# Varying a nanobody against a Zobellella PTS subunit IIB

The nanobody studied here covers a mixed surface on the PTS sugar transporter subunit IIB from Zobellella: a charged stretch of helix, the loop that follows it, and neighbouring strands rich in aliphatic side chains. All structures and binding effects below are inferred by computation, not observed in experiments.

Target sequence: MNHHSVVTELLAALGGADNLARLSHCATRLRVDLHDETRFDKERIERLAPVVAVIEGSVLGQHKAYQLVVGPDNSQALYQALVEAGRLEQGKERGRLKGLTRRLFGNRD

Starting nanobody sequence: QLQLVESGGGLVQAGGSMRLSCAASRNIANDFVGWHRQAPGKQRELVAKIISRGTVYADSVKGRFTISRDNTKNTVYLQMNSLKVEDTAVYYCAAFSFTESEDYWGQGTQVTVSS

Computed backbone of the complex, before any changes:
Amino acid sequence: MNHHSVVTELLAALGGADNLARLSHCATRLRVDLHDETRFDKERIERLAPVVAVIEGSVLGQHKAYQLVVGPDNSQALYQALVEAGRLEQGKERGRLKGLTRRLFGNRD
Amino acid sequence: QLQLVESGGGLVQAGGSMRLSCAASRNIANDFVGWHRQAPGKQRELVAKIISRGTVYADSVKGRFTISRDNTKNTVYLQMNSLKVEDTAVYYCAAFSFTESEDYWGQGTQVTVSS
Repeated sequence: MNHHSVVTELLAALGGADNLARLSHCATRLRVDLHDETRFDKERIERLAPVVAVIEGSVLGQHKAYQLVVGPDNSQALYQALVEAGRLEQGKERGRLKGLTRRLFGNRD
Repeated sequence: QLQLVESGGGLVQAGGSMRLSCAASRNIANDFVGWHRQAPGKQRELVAKIISRGTVYADSVKGRFTISRDNTKNTVYLQMNSLKVEDTAVYYCAAFSFTESEDYWGQGTQVTVSS
């Protein structure tokens, strides 16, 4: 499976790198917290090949939490690919302003 | 607590047909269900799934494979037609339970397609 093409679509369906407040994973799931839940395209995500289900979590502080069930074979690979895609997206936007980073993709906070 | 047991795999000639069954230990009418496969040396990939807005098929199986569910038997099926050698894999049944917020996977059944 080509994780780059899936992750590009996944990042768009999450509302872009700027919309991710938190990203983590466990053995079978990606966990995402979003700034703006209205940018979350659940139906688009559910149709992605590695996505088994989408679990809508509670609000954690000022962010909406989601879990994407992706199974044991995909979780780490998709996580790593998503982090890389987010860094590239932010790098293109902020490559000329070194030192400005988002929290999840290499920021200091 | 959901157990899934696949059956129906085996050896089949290219061009042939085979139906896989996935017996669930409880009612799965409201679960997302699907079939995945893993060929030797490759990552596990989606074959077909039933989700909230219908079905999704991998491009490589569209028009040849059909996923279905019989809720009276708590069973998910994968009808595989026009089989090709590249369909050779271990096939796994999967379900997601919204009640338990858990995914469940079977042990797999081998499908071998000979030329």

Numbering is sequential along each chain and follows no antibody scheme. Initially, the binder's CDR2 loop meets the target's helix at Glu43, Glu46 and Arg47, while CDR3 lies over strand residues Arg29, Ala53, Ile55 and Val69. CDR1 touches both regions. Each candidate is made from, and compared with, the incumbent, meaning the best design so far.

Candidate 1. According to the structural model, mutating Lys49 to Gln in CDR2 decreases binding. The lysine hydrogen-bonds to the target's backbone at Glu46, Leu48 and Val51 and rests against Arg47, whereas the variant cannot be placed reliably. Backbone carbonyls at the end of a helix welcome a positive charge, which the shorter, neutral glutamine probably cannot make up for. Lys49 stays.

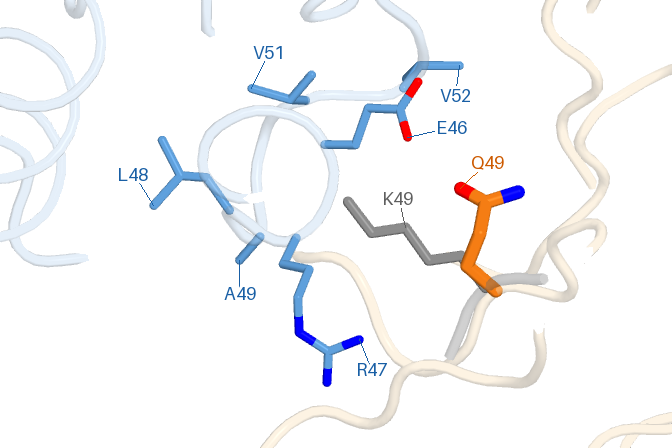
Lys49 to Gln, laid onto the earlier design's pose near target Glu46, Leu48 and Val51, with the old side chain gray, the new one orange and target residues blue. Throughout, dashed lines are the polar contacts of just the one model drawn; only those that persist from model to model count as bonds in the text.

Candidate 2. The Asp103 to His variant, altered in CDR3, is predicted to perform worse than the incumbent. The aspartate lies against the target's Val69, and with histidine no dependable binding arrangement emerges. That modest contact does not explain the loss. The mutation is dropped.

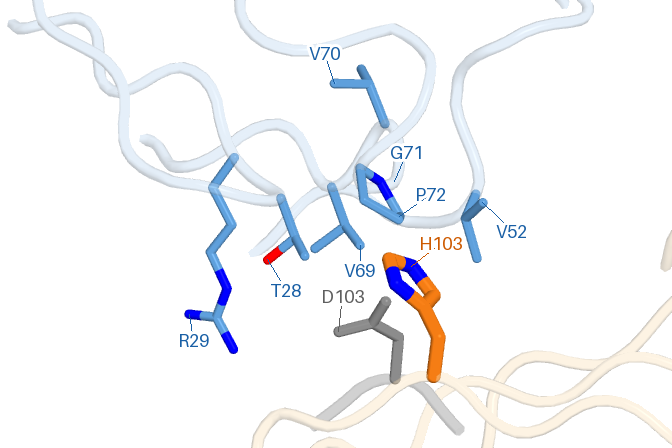
Asp103 to His, near target Arg29, Val52 and Val69.

Candidate 3. When Phe32 is mutated to His in CDR1, predicted affinity increases greatly. The phenylalanine packed against the target's Glu46 and Ala53, while the histidine forms a hydrogen bond to the backbone of Val52. Histidine keeps a flat ring but adds polar nitrogens, so the gain plausibly comes from satisfying a backbone group that a phenyl ring cannot. This candidate becomes the incumbent.

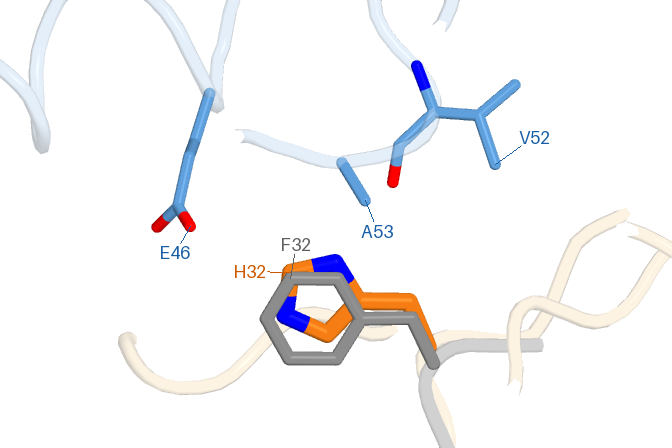
Phe32 to His, with target Glu46, Val52 and Ala53.

Candidate 4. With Ile51 to Asp in CDR2 and Glu102 to Tyr in CDR3, the modelled binder appears to bind far less tightly. Ile51 had packed against the target's Glu46 and Arg47, while Glu102 only grazed Arg29. The variant has no trustworthy pose. Placing a carboxylate beside Glu46 is a likely cost, although the two mutations cannot be separated here. Neither is kept.

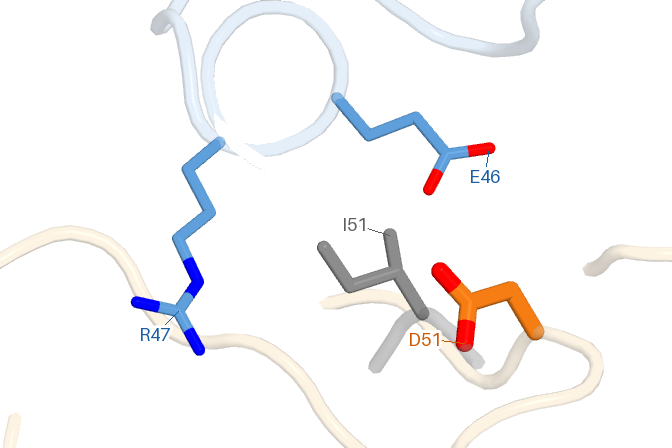
Ile51 to Asp, beside target Glu46 and Arg47.

Candidate 5. For the Lys49 to Arg variant, we'd expect binding to be much weaker than the incumbent's. The positive charge survives, yet the model finds no convincing complex. Lysine's compact ammonium group may fit among the target's backbone carbonyls at Glu46, Leu48 and Val51 in a way that a broad guanidinium cannot. Charge alone seems insufficient, and the lysine remains.

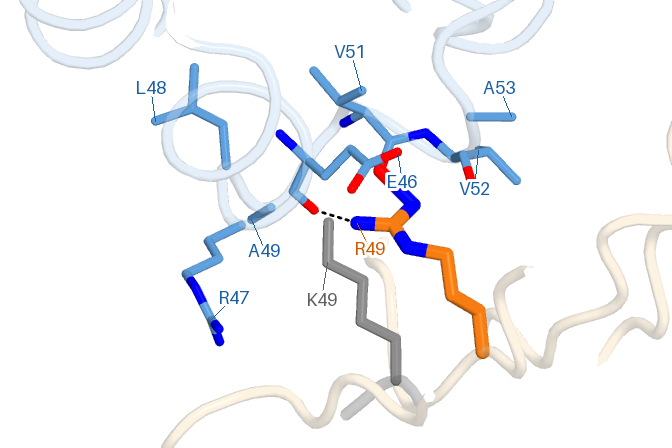
Lys49 to Arg, with target Glu46, Arg47, Leu48 and Val51.

Candidate 6. The model indicates that Phe96 to Trp in CDR3 sharply decreases binding. In the incumbent, the phenyl ring covers a hydrophobic patch formed by the target's Val52, Ala53, Ile55 and Val69. The variant's placement is uncertain, but the larger indole may simply be too bulky for that space. Phe96 is retained.

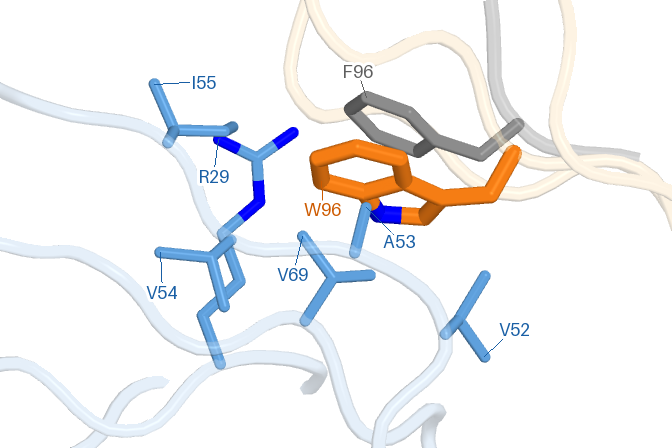
Phe96 to Trp, laid onto the earlier design's pose by target Val52, Ala53, Ile55 and Val69.

Candidate 7. Against the target, the His32 to Ile variant is computed to perform far worse than the incumbent. Isoleucine's side chain cannot reproduce the hydrogen bond to the target's Val52 backbone, and no reliable pose is found. Both its nonpolar character and its branched shape could count against it. His32 stays.

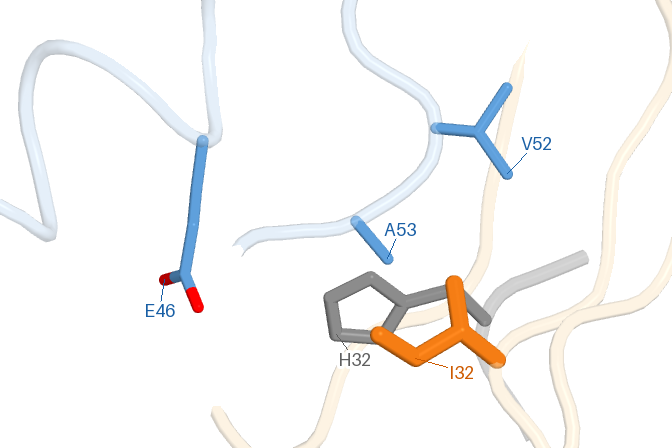
His32 to Ile, near target Glu46, Val52 and Ala53.

Candidate 8. The Phe98 to Trp variant's predicted affinity falls steeply. This CDR3 phenylalanine sits against the target's Ala53, and with tryptophan the model cannot settle on a binding mode. A larger ring might not fit so close to the strand, though the contacts alone do not establish that. The incumbent stands.

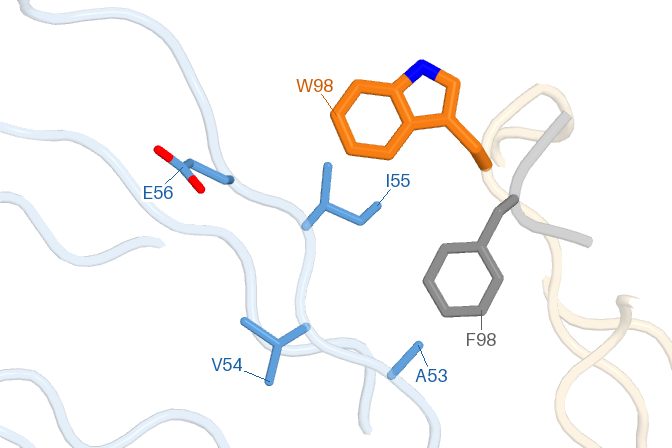
Phe98 to Trp, laid onto the earlier design's pose beside target Ala53, Val54, Ile55 and Glu56.

Candidate 9. With Ser52 to Glu and Arg53 to Asn, both in CDR2, the binder appears in the model to bind about as tightly. Ser52's hydrogen bond to the target's Glu46 gives way to a salt bridge with Lys42, but the new glutamate also lies near the negative charge of Glu46. Meanwhile, Asn53 only brushes target Glu43, where arginine had packed and formed a salt bridge. Gains and losses may cancel, and neither mutation is carried forward.

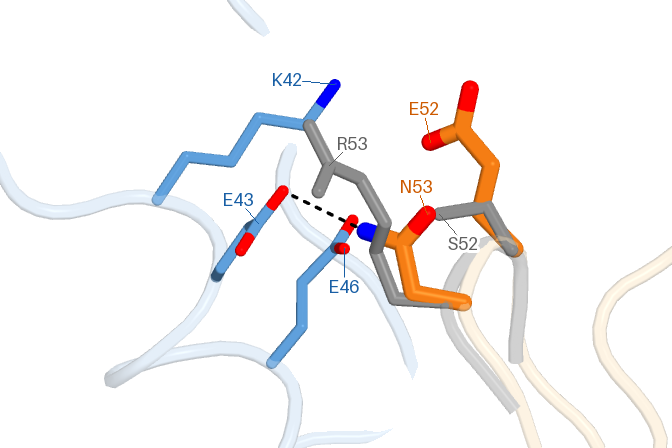
Ser52 to Glu and Arg53 to Asn, with target Lys42, Glu43 and Glu46.

Candidate 10. For the variant combining His32 to Phe with Phe96 to Tyr, we'd expect much weaker binding than the incumbent's. No credible pose is obtained. The first mutation undoes candidate 3, removing the group that bonds to the target's Val52 backbone. The second adds a hydroxyl to the ring covering the hydrophobic patch. Either could contribute, and both are discarded.

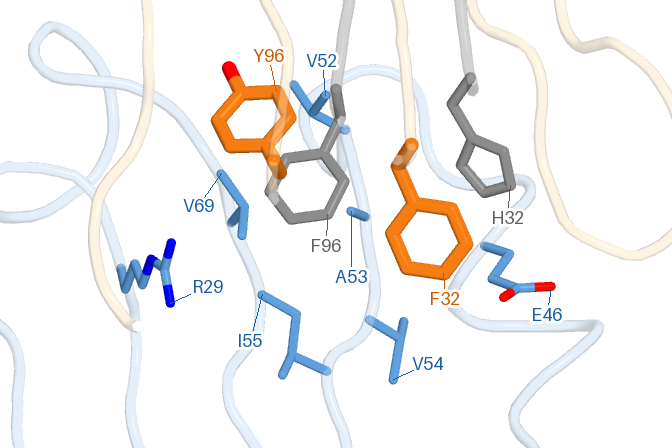
His32 to Phe and Phe96 to Tyr, with target Glu46, Val52, Ala53, Ile55 and Val69.

Candidate 11. According to the model, Asp103 to Phe leaves binding essentially unaffected. The side chain's contact moves from the target's Val69 to Val52. One packing partner is exchanged for another, which may be why the added hydrophobic surface brings no clear benefit. The incumbent is unchanged.

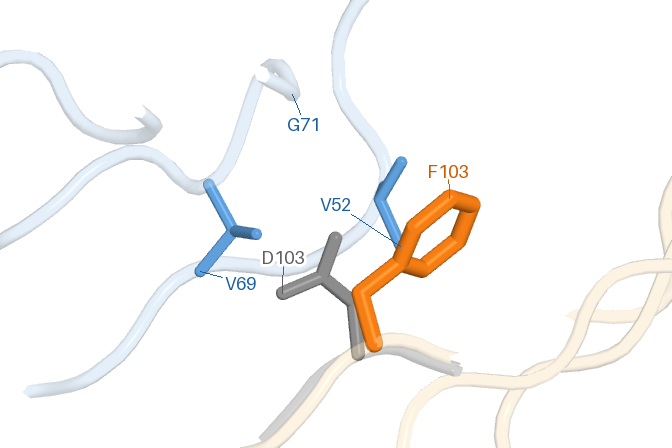
Asp103 to Phe, near target Val52, Val69 and Gly71.

Candidate 12. The Ser101 to Tyr variant, altered in CDR3, is predicted to perform better than the incumbent. The backbone hydrogen bond from this position to the target's Arg29 is preserved, and the new ring also packs against Ile55. The benefit probably comes from covering more nonpolar strand surface without giving up an existing bond. The new incumbent carries His32 and Tyr101.

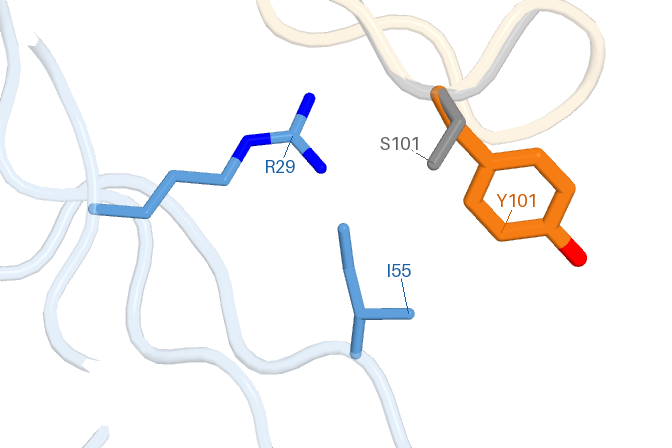
Ser101 to Tyr, with target Arg29 and Ile55.

Candidate 13. When Lys49 to Thr is paired with Ser52 to Arg, computed affinity drops greatly. The complex can no longer be modelled with confidence. Threonine lacks the reach and charge with which lysine engages the target's backbone, and the serine that bonded to target Glu46 is gone too. Earlier results make the loss of lysine the likelier cause, but this pair does not isolate it. Both are rejected.

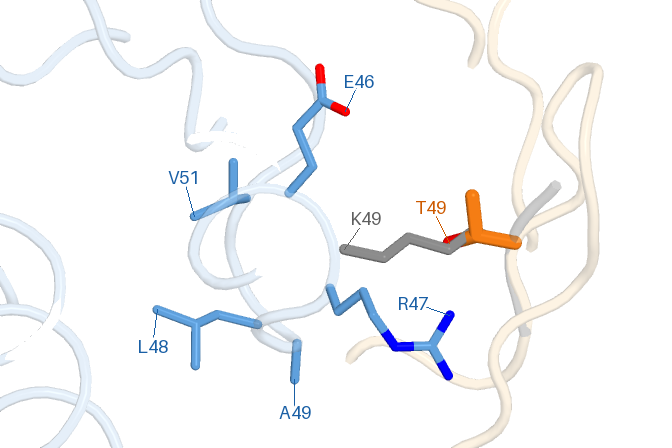
Lys49 to Thr, laid onto the earlier design's pose near target Glu46, Leu48 and Val51.

Candidate 14. With His32 to Gly, the binder is predicted to hold the target far less tightly. Glycine leaves no side chain to reach the target's Val52 backbone, and the variant has no well-defined pose. It may also leave a gap and loosen CDR1. Alongside phenylalanine and isoleucine, this suggests that histidine is useful for both shape and polarity, and it is kept.

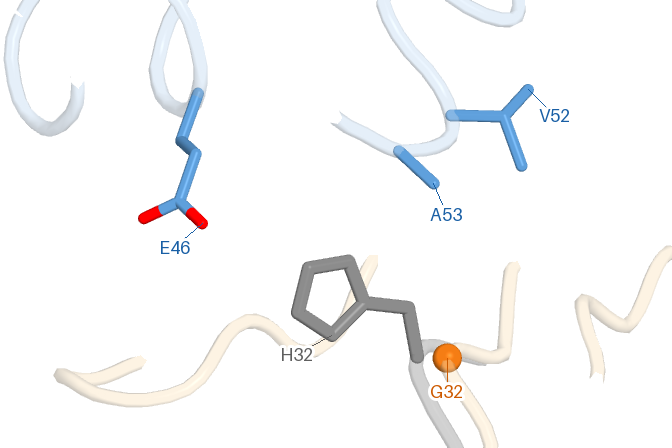
His32 to Gly, beside target Glu46, Val52 and Ala53.

Candidate 15. For Ile51 to Thr, we'd expect binding to be far weaker than the incumbent's. Isoleucine lies against the target's Glu46 and Arg47, whereas the threonine variant cannot be positioned reliably. Those charged residues have hydrocarbon stems, which a smaller, more polar side chain probably covers poorly. Ile51 remains.

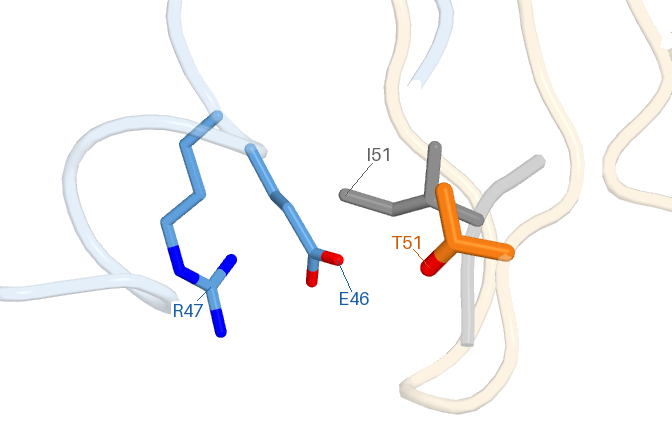
Ile51 to Thr, with target Glu46 and Arg47.

Candidate 16. In the structural model, Arg53 to Lys together with Asp103 to Tyr leaves binding about the same. Lysine preserves the packing and salt bridge with the target's Glu43, while binder position 103 switches from target Val69 to Val52. Elsewhere, the binder's His32 gains contact with target Ala53, and its Trp105 loses contact with target Pro72. These look like even trades, and the pair is not adopted.

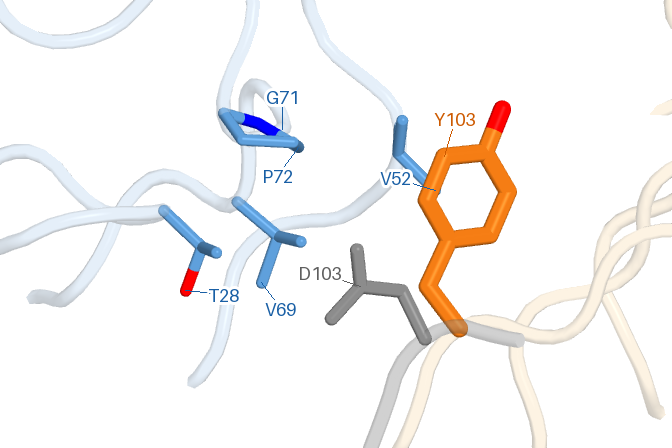
Asp103 to Tyr, near target Val52, Val69 and Pro72.

Candidate 17. The variant with Phe96 to Tyr alone is predicted to perform far worse than the incumbent. Tyrosine still touches the target's Ala53, Ile55 and Val69 but no longer meets Val52. The binder's Tyr101 also loses its packing against Ile55, while Asp103 picks up target Thr28. The hydroxyl seems poorly accommodated on this nonpolar patch and may disturb neighbouring contacts. Phe96 stays.

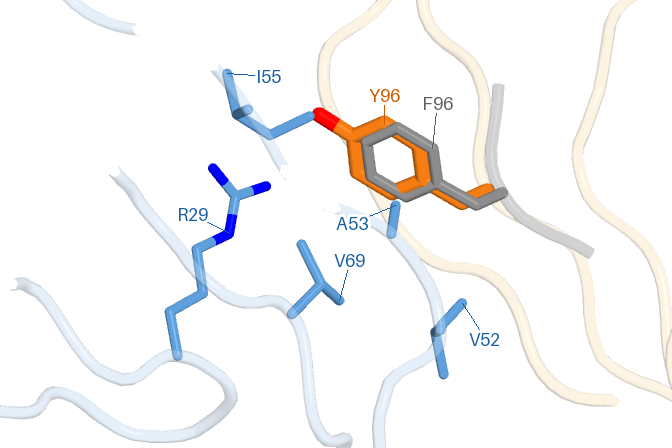
Phe96 to Tyr, with target Val52, Ala53, Ile55 and Val69.

Candidate 18. With Arg53 to Tyr and Asp103 to Leu combined, predicted affinity increases. Tyr53 gives up the salt bridge to the target's Glu43 but lies along Lys42, Glu43 and Glu46, and makes a backbone hydrogen bond with Arg47. Leu103 contacts target Val52 in place of Val69. Again, binder His32 gains target Ala53 and binder Trp105 loses target Pro72. Broader packing on the helix is a plausible explanation, but neither mutation is tested alone. Both enter the incumbent.

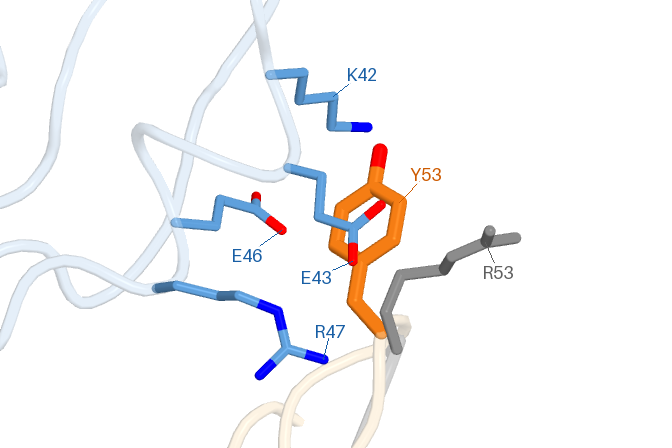
Arg53 to Tyr, with target Lys42, Glu43, Glu46 and Arg47.

Candidate 19. With Phe96 to Ile, the modelled binder appears to bind much less tightly. The phenyl ring had spanned the target's Val52, Ala53, Ile55 and Val69, and its replacement yields no dependable complex. Isoleucine is hydrophobic too, so ring shape and reach probably matter here. The mutation is dropped.

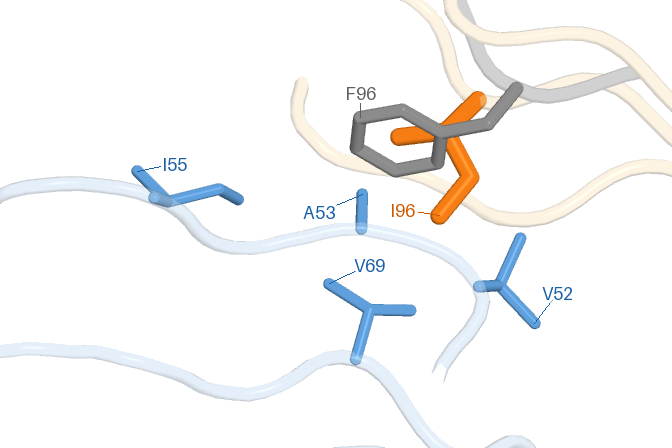
Phe96 to Ile, near target Val52, Ala53, Ile55 and Val69.

The best design overall is candidate 18, which carries Phe32 to His, Arg53 to Tyr, Ser101 to Tyr and Asp103 to Leu. Its interface is modelled with confidence, and it is predicted to bind far better than the starting nanobody.

Final nanobody sequence: QLQLVESGGGLVQAGGSMRLSCAASRNIANDHVGWHRQAPGKQRELVAKIISYGTVYADSVKGRFTISRDNTKNTVYLQMNSLKVEDTAVYYCAAFSFTEYELYWGQGTQVTVSS

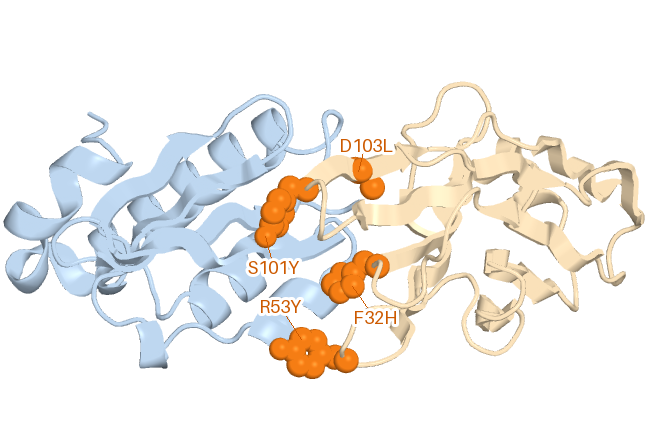
The whole final complex, with the target pale blue, the binder pale orange and side chains that differ from the start as orange spheres.

The predictions favor a binder that engages this target's backbone with well-fitted polar side chains. Binder position 49 calls for lysine, which bonds to the end of the helix and the following loop, and even arginine is a poor substitute. Position 32 prefers histidine, directed at the target's Val52 backbone, over phenylalanine, isoleucine or glycine.

Around these anchors, the predictions favor nonpolar packing of closely matched size. On the binder, that means Phe96 over the hydrophobic strands, Phe98 against target Ala53, and Ile51 against target Glu46 and Arg47. Tyrosine at binder position 101 extends the coverage of target Ile55. Binder positions 53 and 103 are more tolerant, with tyrosine and leucine favored as a pair, and a salt bridge to target Glu43 appears dispensable.

The changes the predictions warn against are replacing Lys49 or His32, enlarging either Phe96 or Phe98 to tryptophan, giving Phe96 a hydroxyl or removing its ring, making Ile51 smaller and polar, and placing histidine at position 103.